# Substitutions in a nanobody against heme oxygenase

The target was heme oxygenase from Gammaproteobacteria.

Target sequence: MAKEPADPSLAFAAQLKASTRSEHEGVDHHVMAAEPFSSLRHYEKFLRLQHRFHGIIHELYHHDTLNQWLPGLNELPRLEKVEADLDALDLAIPARPTPLKDLHPETALGWLYCSEGSNLGAAFLFKETQKMGLTETHGASHLAAHPEGRGLHWRQFVAQMNALPLSSAQQTAGISGARQAFAFYRQALNEIFQPIEAA

Starting nanobody, numbered sequentially along the chain: DVQLVESGGGLVQAGGSLGLSCAASGTLGPFNYMGWYRQAPGKQREMVATSDYRGDTYYADSAKGRFTISRDNAKNTVYLQMNSLKPEDTAVYYCNYKAYYLFGAPERYWGQGTQVTVSS

Predicted starting complex, target first:
């Protein structure tokens, strides 16, 4: 065999994780450097970042093909909860970003993997918001757990992803989508938390 | 992956002191806890001391006042200074690294453990 791809030993979701490790690490470092929980001013910027991310993916949750592949997907978007969190803090709600257009469904799987994976990270983020006095009903609703728990929800989502009969090319397109999602998040973070201009 | 390199265990007499260290390397994210757990013969592994990514420290009741955890973020290294050691502190001490990820499930990594034996 000329090439030993990681897919013989890895399910699709594990390939997504392994293939985006450095992009994910980069985003986590940039978010930490932005200090999103150091003040309400910084948290407002974090909510604007979350609004942009949940906003650009929102229409994917209503895509017909993706809902056939991932039953229940249309019940999972968190954009309205982000907007409720902004409203609870008396903050302006930004214009919703232009939705992703003409995305192949398999590429969209990569975006959705990142978005649904963020619900696991939300446990950590939610604890940080509680230290600021925020709650699931005031300022941090989009970070709240599912009623059945984040772990079970994630395992069910991953099982649906892994059951899809994707070709190698479709899996590669999914990996590309996940990299696009991290790149988008990182760029939005840089724009919203603009570094100090030449002083 | 995270790799942990522990050092500092050994044999010491009651009332003595030991210092443990644990260096982490590999793919290290910014949202992590580093710390020490121990397991005595016939007992469950228990937390001794942890330090979070902001430098806040947490101690088991059995360690308070005697043990001090400290962290060098530049070296990704955690230290445990153990003073006034008692025979009941005899255990295998494990370094622990718990990584939180913004887009994934947390992961936990363990060192191989180092024996601490406190003789009377």
């Amino acid at each position: 065999m000329a090439k030993e791809p990681a897919d013989p030993s890895l399910a699709f979701a594990a390939q997504l994780k392994a293939s985006t490790r450095s992009e994910h690490e980069g985003v986590d470092h940039h978010v930490m450097a932005a200090e999103p929980f150091s003040s309400l001013r910084h948290y407002e910027k974090f909510l604007r970042l979350q609004h942009r991310f949940h906003g650009i993916i929102h229409e994917l949750y209503h895509h017909d093909t993706l809902n056939q592949w991932l039953p229940g997907l249309n019940e999972l978007p968190r954009l309205e909860k982000v907007e409720a969190d902004l409203d609870a803090l008396d903050l302006a709600i930004p214009a919703r970003p232009t939705p992703l257009k003409d995305l192949h469904p398999e590429t969209a799987l990569g975006w959705l993997y990142c978005s649904e994976g963020s619900n696991l990270g939300a446990a950590f983020l939610f604890k940080e918001t509680q230290k600021m006095g925020l709650t699931e009903t005031h300022g941090a609703s989009h970070l709240a757990a599912h009623p059945e728990g984040r772990g079970l929800h994630w395992r069910q989502f991953v099982a649906q992803m892994n059951a899809l009969p994707l070709s190698s090319a479709q899996q590669t397109a999914g990996i590309s989508g996940a990299r696009q999602a991290f790149a988008f998040y990182r760029q939005a973070l840089n724009e919203i938390f603009q570094p100090i201009e030449a002083a | 992956d995270v790799q942990l390199v522990e050092s500092g265990g050994g044999l010491v007499q009651a009332g003595g002191s030991l210092g443990l260290s644990c260096a982490a390397s590999g793919t290290l994210g910014p949202f992590n806890y580093m710390g020490w757990y121990r397991q005595a013969p016939g007992k469950q592994r228990e937390m001794v001391a942890t330090s979070d990514y902001r430098g806040d420290t947490y101690y088991a009741d059995s360690a308070k006042g005697r043990f001090t955890i400290s962290r060098d973020n530049a070296k990704n290294t955690v230290y445990l200074q153990m003073n006034s050691l008692k025979p009941e502190d005899t255990a295998v001490y494990y370094c622990n690294y718990k990584a939180y990820y913004l887009f994934g499930a947390p992961e936990r990594y363990w060192g191989q453990g180092t024996q601490v034996t406190v003789s009377s």

All structures and binding outcomes described here were predicted by computer, and none was measured.

## Trial 1: R to L at position 54

Binder R54, in CDR2, formed a salt bridge with target E128 while lying near the like charge of target K131. The substitution to leucine appeared detrimental to predicted binding, and the starting design remained the incumbent.

L54 scarcely reached E128. Binder Y53 also lost its hydrogen bond to that glutamate, and binder T27 its contact with target R21. The salt bridge was probably worth more than any relief from repulsion.

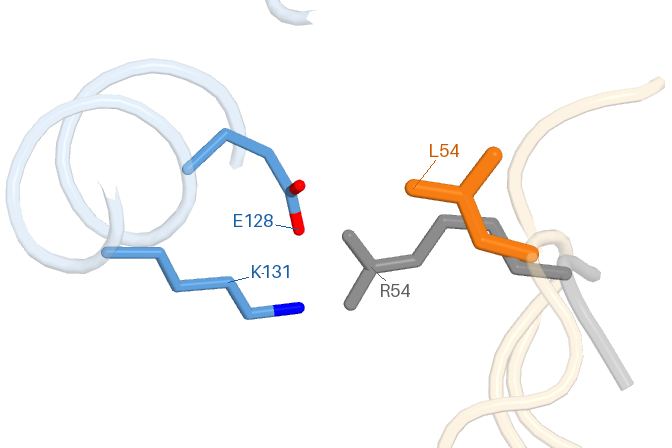
R to L at position 54 beside target E128 and K131, with the old side chain gray, the new one orange and target residues blue. These views use one predicted model apiece and draw its polar contacts as dashes; a bond that most other predictions lack is treated as absent in the text.

## Trial 2: R to K at position 54, F to K at position 103

Binder R54 paired with target E128, while F103, in CDR3, sat in a pocket lined by target H24, F53, C114, S118, F182 and Y185. With lysine at both positions, the computed verdict was strongly destabilizing for binding.

No reliable complex emerged. Burying a charge in a largely aromatic pocket was the likelier cause, although the substitutions were not separated.

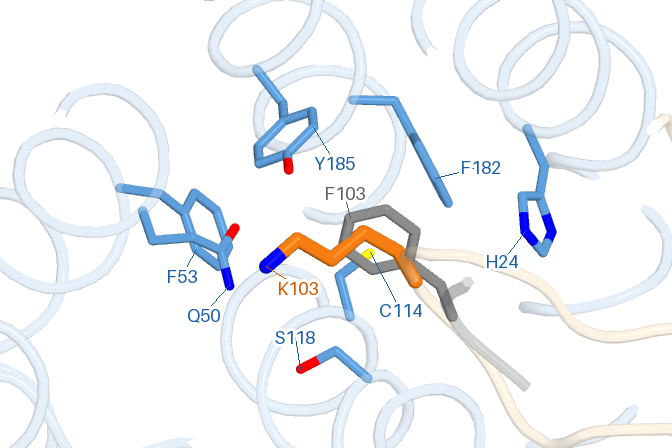
F to K at position 103, with target H24, F53, C114, F182 and Y185.

## Trial 3: F to Y at position 103

Besides filling that pocket, binder F103 made a backbone hydrogen bond to target H24. The tyrosine variant was predicted to bind far worse and was dropped.

Its placement on the target was uncertain. Since tyrosine adds only a hydroxyl, the pocket may have lacked either room or a polar partner at the tip of the ring.

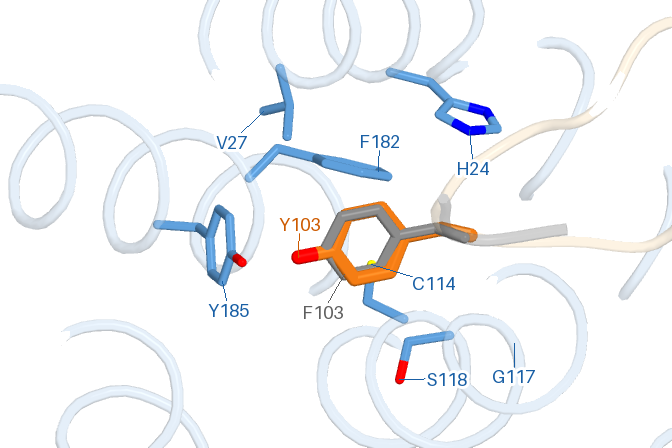
F to Y at position 103, with target H24, C114, S118, F182 and Y185.

## Trial 4: F to H at position 31, Y to H at position 100

Binder F31, in CDR1, lay against target D28, M32 and F124, and Y100, in CDR3, also touched F124. Once both became histidine, binding was expected to fall far below the incumbent's.

The variant had no dependable binding geometry. Smaller, more polar rings may have covered the hydrophobic patch poorly, but neither could be blamed individually.

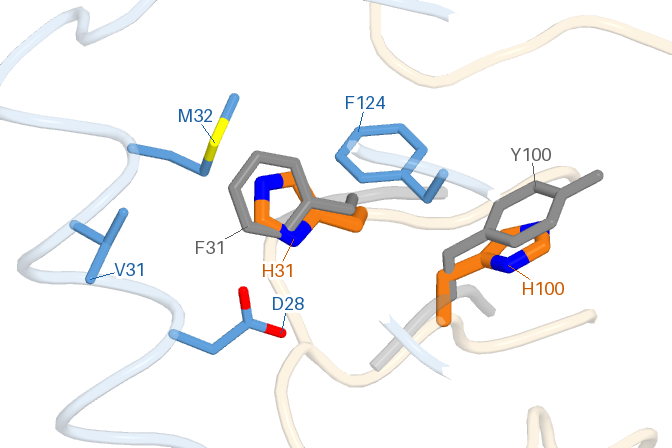
F to H at position 31 and Y to H at position 100, with target D28, V31, M32 and F124.

## Trial 5: Y to V at position 53

Binder Y53, in CDR2, rested on target M32 and F124 and hydrogen-bonded to E128. Substitution by valine amounted to a predicted setback.

V53 reached only M32. Binder D56 gained a salt bridge with target K131, while binder T27 left target R21. Valine was probably too short to span the surface that the ring had covered.

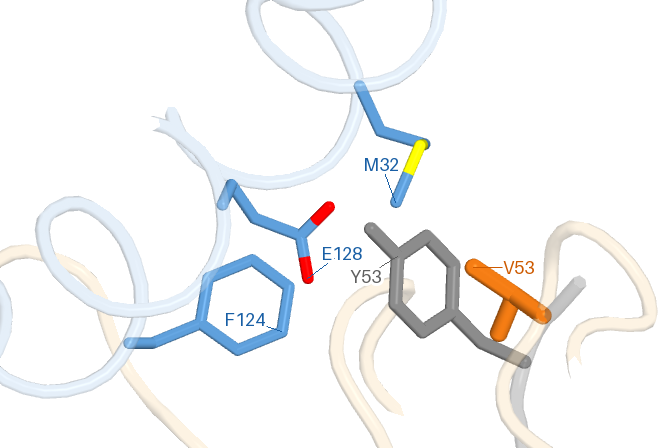
Y to V at position 53, with target M32, F124 and E128.

## Trial 6: F to M at position 31, L to N at position 102

Binder F31 touched target D28, M32 and F124. L102, in CDR3, contacted target D28, V31 and L125, and its backbone hydrogen-bonded to D28. In silico, methionine and asparagine together lowered affinity sharply.

No trustworthy arrangement was found. A polar amide would plausibly suit V31 and L125 poorly, though losing the ring at binder position 31 may also have mattered.

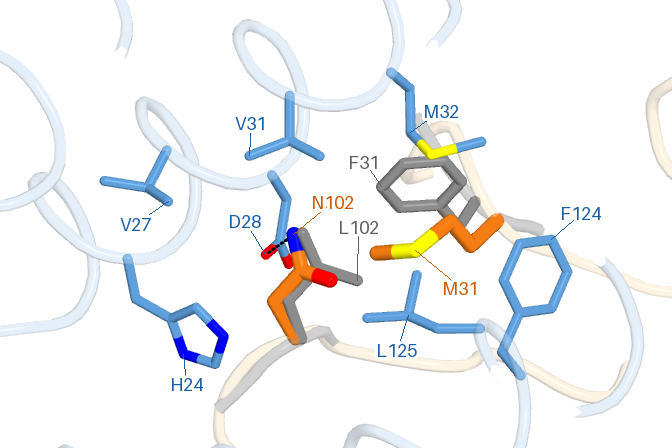
L to N at position 102 and F to M at position 31, with target D28, V31, M32, F124 and L125.

## Trial 7: Y to V at position 53, L to H at position 102

Binder Y53 spanned target M32, F124 and E128, and L102 nestled against target V31 and L125. The valine and histidine pair appeared severely detrimental to modelled binding.

The complex could not be placed with confidence. Valine alone had done less harm, which implicated H102, perhaps because a rigid polar ring fitted badly among aliphatic neighbors.

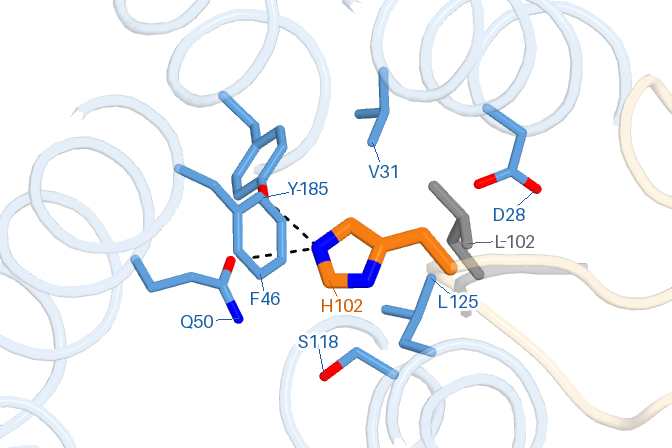
L to H at position 102, with target D28, V31, L125 and Y185.

## Trial 8: L to R at position 28

Binder L28, in CDR1, contributed a backbone hydrogen bond to target H29. The computed verdict on arginine was stabilizing for binding, and this variant became the incumbent.

R28 gave up that bond, formed a salt bridge with target E25 and lay along target R21 despite their like charges. Binder T27 lost contact with R21, and binder L102 gained contact with target F124. The new charge pair probably outweighed the nearby repulsion.

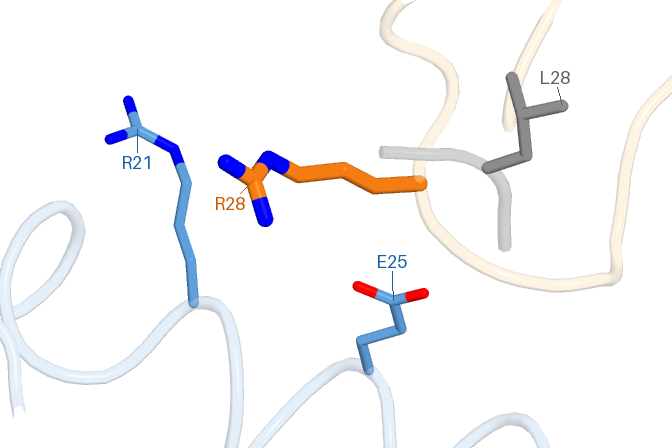
L to R at position 28, with target R21 and E25.

## Trial 9: F to Y at position 103, G to R at position 104

Binder F103 occupied its pocket, now also touching target V27, and G104 shared a backbone hydrogen bond with target G117. The variant bearing tyrosine and arginine was set aside, its predicted binding being much poorer.

It yielded no credible complex. Tyrosine alone had already had that effect, so little could be learned about R104.

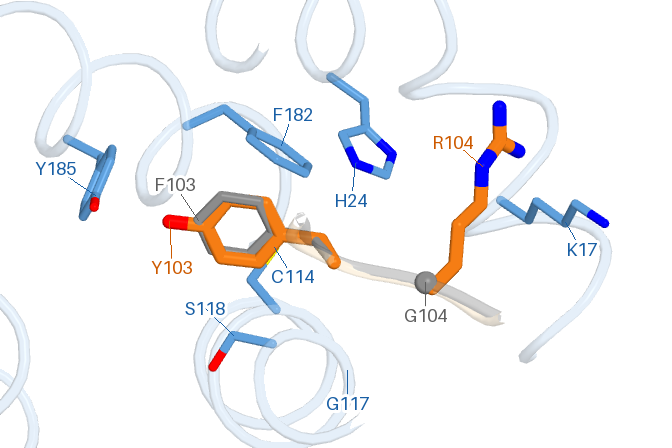
F to Y at position 103 and G to R at position 104, with target K17, H24, G117, F182 and Y185.

## Trial 10: Y to F at position 53, Y to L at position 100

Both binder tyrosines touched target F124, and Y53 also contacted target M32 and hydrogen-bonded to E128. With phenylalanine and leucine in their places, binding was expected to increase, and both substitutions joined R28 in the incumbent.

Binder F53 lay against M32, F124 and E128 without the hydrogen bond, and L100 kept contact with F124. Binder D52 came near the like charge of E128. Fully nonpolar side chains may have suited this patch better, but the gain could be credited only to the pair.

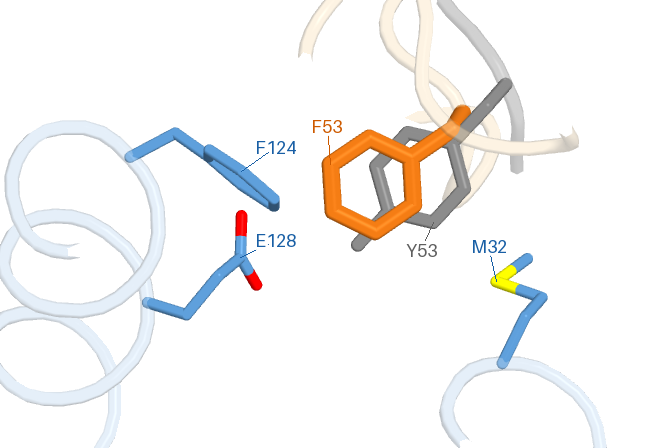
Y to F at position 53, with target M32, F124 and E128.

## Trial 11: F to W at position 53, E to D at position 107

Binder F53 covered target M32, F124 and E128, while E107, in CDR3, formed a salt bridge with target K17. Tryptophan and aspartate together were a computed step backward, and neither was kept.

W53 retained M32 and F124 but lost E128, and the shorter D107 hardly reached K17. A salt bridge between binder D52 and target K131 also disappeared, while binder G29 gained a backbone hydrogen bond to target E25. The lost charge pairs offered a plausible explanation, without singling out either substitution.

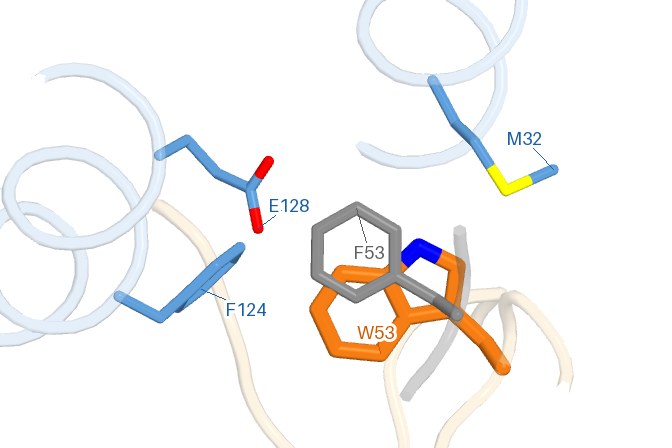
F to W at position 53, with target M32, F124 and E128.

## Trial 12: F to N at position 103

The ring of binder F103 contacted target H24, F53, C114, S118, F182 and Y185. In silico, asparagine reduced affinity greatly, and the incumbent stood.

N103 kept the backbone hydrogen bond to H24, added one to the backbone of C114, and touched H24, C114, G117 and F182. It no longer reached target F53, S118 or Y185. Hydrogen bonding apparently could not replace nonpolar filling of the pocket.

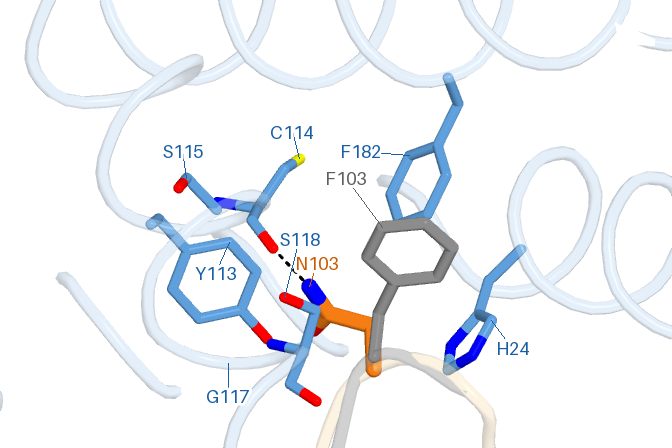
F to N at position 103, with target H24, C114, G117, S118 and F182.

## Trial 13: R to Y at position 28, R to D at position 54

Binder R28 and R54 formed salt bridges with target E25 and E128, respectively. Their substitution by tyrosine and aspartate appeared highly detrimental to predicted binding.

No convincing complex was obtained. Both positive charges were gone, and D54 would presumably have repelled E128, but the share of each substitution remained unknown.

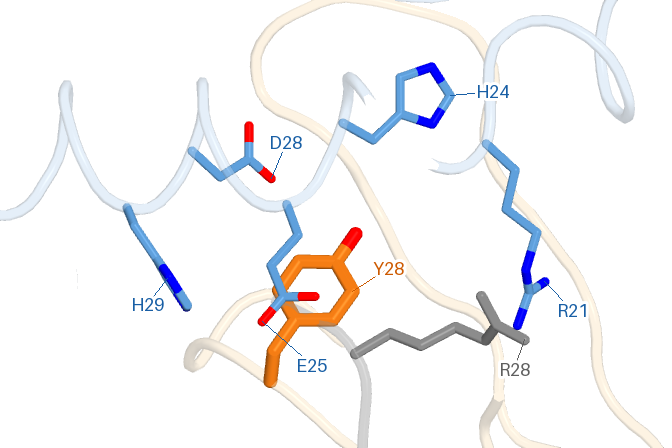
R to Y at position 28, with target R21, E25, D28 and H29.

## Trial 14: Y to F at position 101, G to L at position 104

In CDR3, binder Y101 leaned on target H24, and the backbone of G104 bonded to that of target G117. For phenylalanine and leucine together, the modelled verdict was about neutral for binding, so the incumbent stayed.

F101 still touched H24. L104 lost the backbone bond but contacted target K17 and H24. The new packing may have offset the lost bond, and the hydroxyl of Y101 seemed dispensable.

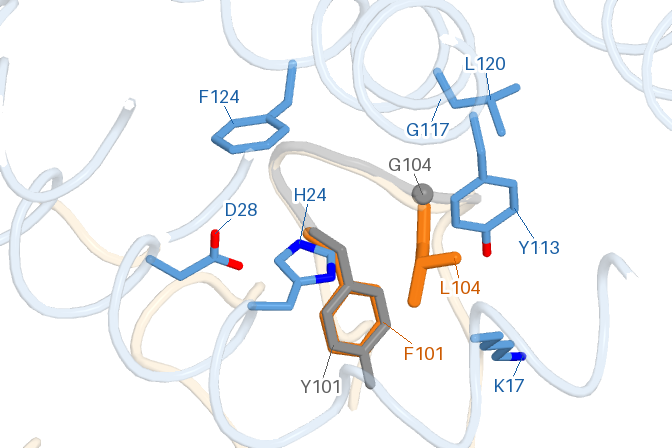
G to L at position 104 and Y to F at position 101, with target K17, H24 and G117.

## Trial 15: F to W at position 31, F to M at position 103

Binder F31 touched target D28, V31, M32 and F124, and F103 filled the pocket beside target H24. The tryptophan and methionine variant was predicted to bind worse and was discarded.

W31 kept the same partners. M103 retained the backbone bond and most pocket contacts but stopped packing against H24. Binder L102 gained target Y185, while binder D52 left target E128 and K131, and binder F53 left E128. Methionine seemed better tolerated than the polar residues tried there, though either substitution could have caused the decline.

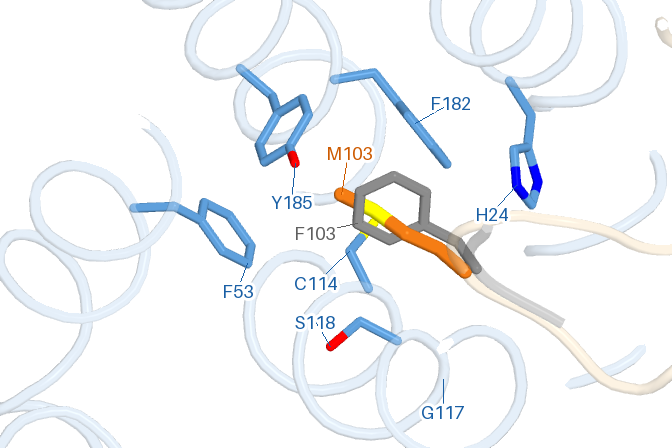
F to M at position 103, with target H24, F53, C114, F182 and Y185.

## Trial 16: L to M at position 102, A to P at position 105

Binder L102 contacted target D28, V31, F124 and L125, while A105, also in CDR3, only grazed target L120. Once methionine and proline were introduced, binding was expected to rise above the incumbent's, and both were kept.

M102 preserved the backbone hydrogen bond to D28 and the packing against D28, V31 and L125, but lost F124. P105 settled against target L120 and W154. Proline may have added nonpolar contact and stiffened the loop, although it was never tested alone.

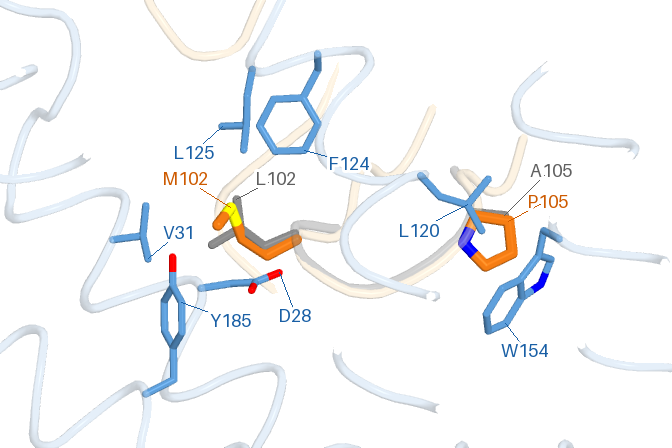
L to M at position 102 and A to P at position 105, with target D28, V31, L120, L125 and W154.

## The resulting design

The best design carried R28, F53, L100, M102 and P105. It was predicted to bind far better than the starting nanobody, with a confidently modelled interface.

Final sequence: DVQLVESGGGLVQAGGSLGLSCAASGTRGPFNYMGWYRQAPGKQREMVATSDFRGDTYYADSAKGRFTISRDNAKNTVYLQMNSLKPEDTAVYYCNYKALYMFGPPERYWGQGTQVTVSS

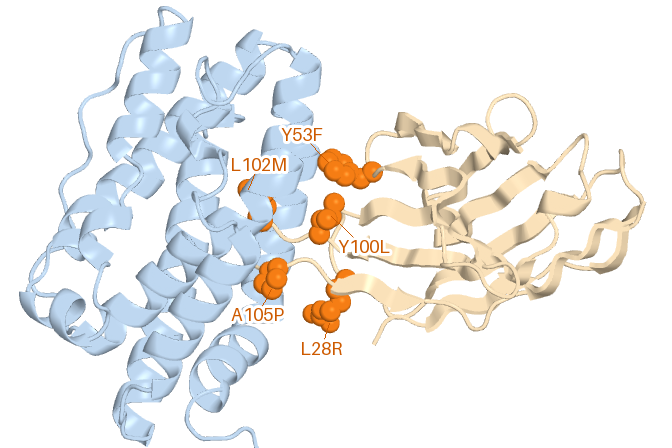
The final complex, with the target pale blue, the binder pale orange and side chains differing from the start as orange spheres.

## What this target wants from a binder

The predictions favored phenylalanine at binder position 103, anchored in the pocket of target H24, F53, C114, F182 and Y185. Around it they favored nonpolar side chains: methionine or leucine at 102 against target V31 and L125, and phenylalanines at 31 and 53 with leucine at 100 over the target's M32 and F124 patch. Proline at 105, introduced together with M102, extended the packing to target L120 and W154.

Around this core, the favored charges were binder R28 facing target E25, R54 facing E128 and, less certainly, E107 reaching K17. Binder D52 and D56 also paired with target K131, though neither was varied. Positions 101 and 104 tolerated a joint substitution.

The predictions argued against polar or charged side chains at binder position 103, even tyrosine, and against valine at 53 or leucine at 54. On the weaker evidence of paired substitutions, they also disfavored polar residues at 31, 100 and 102, a negative charge at 54 and a shorter acid at 107.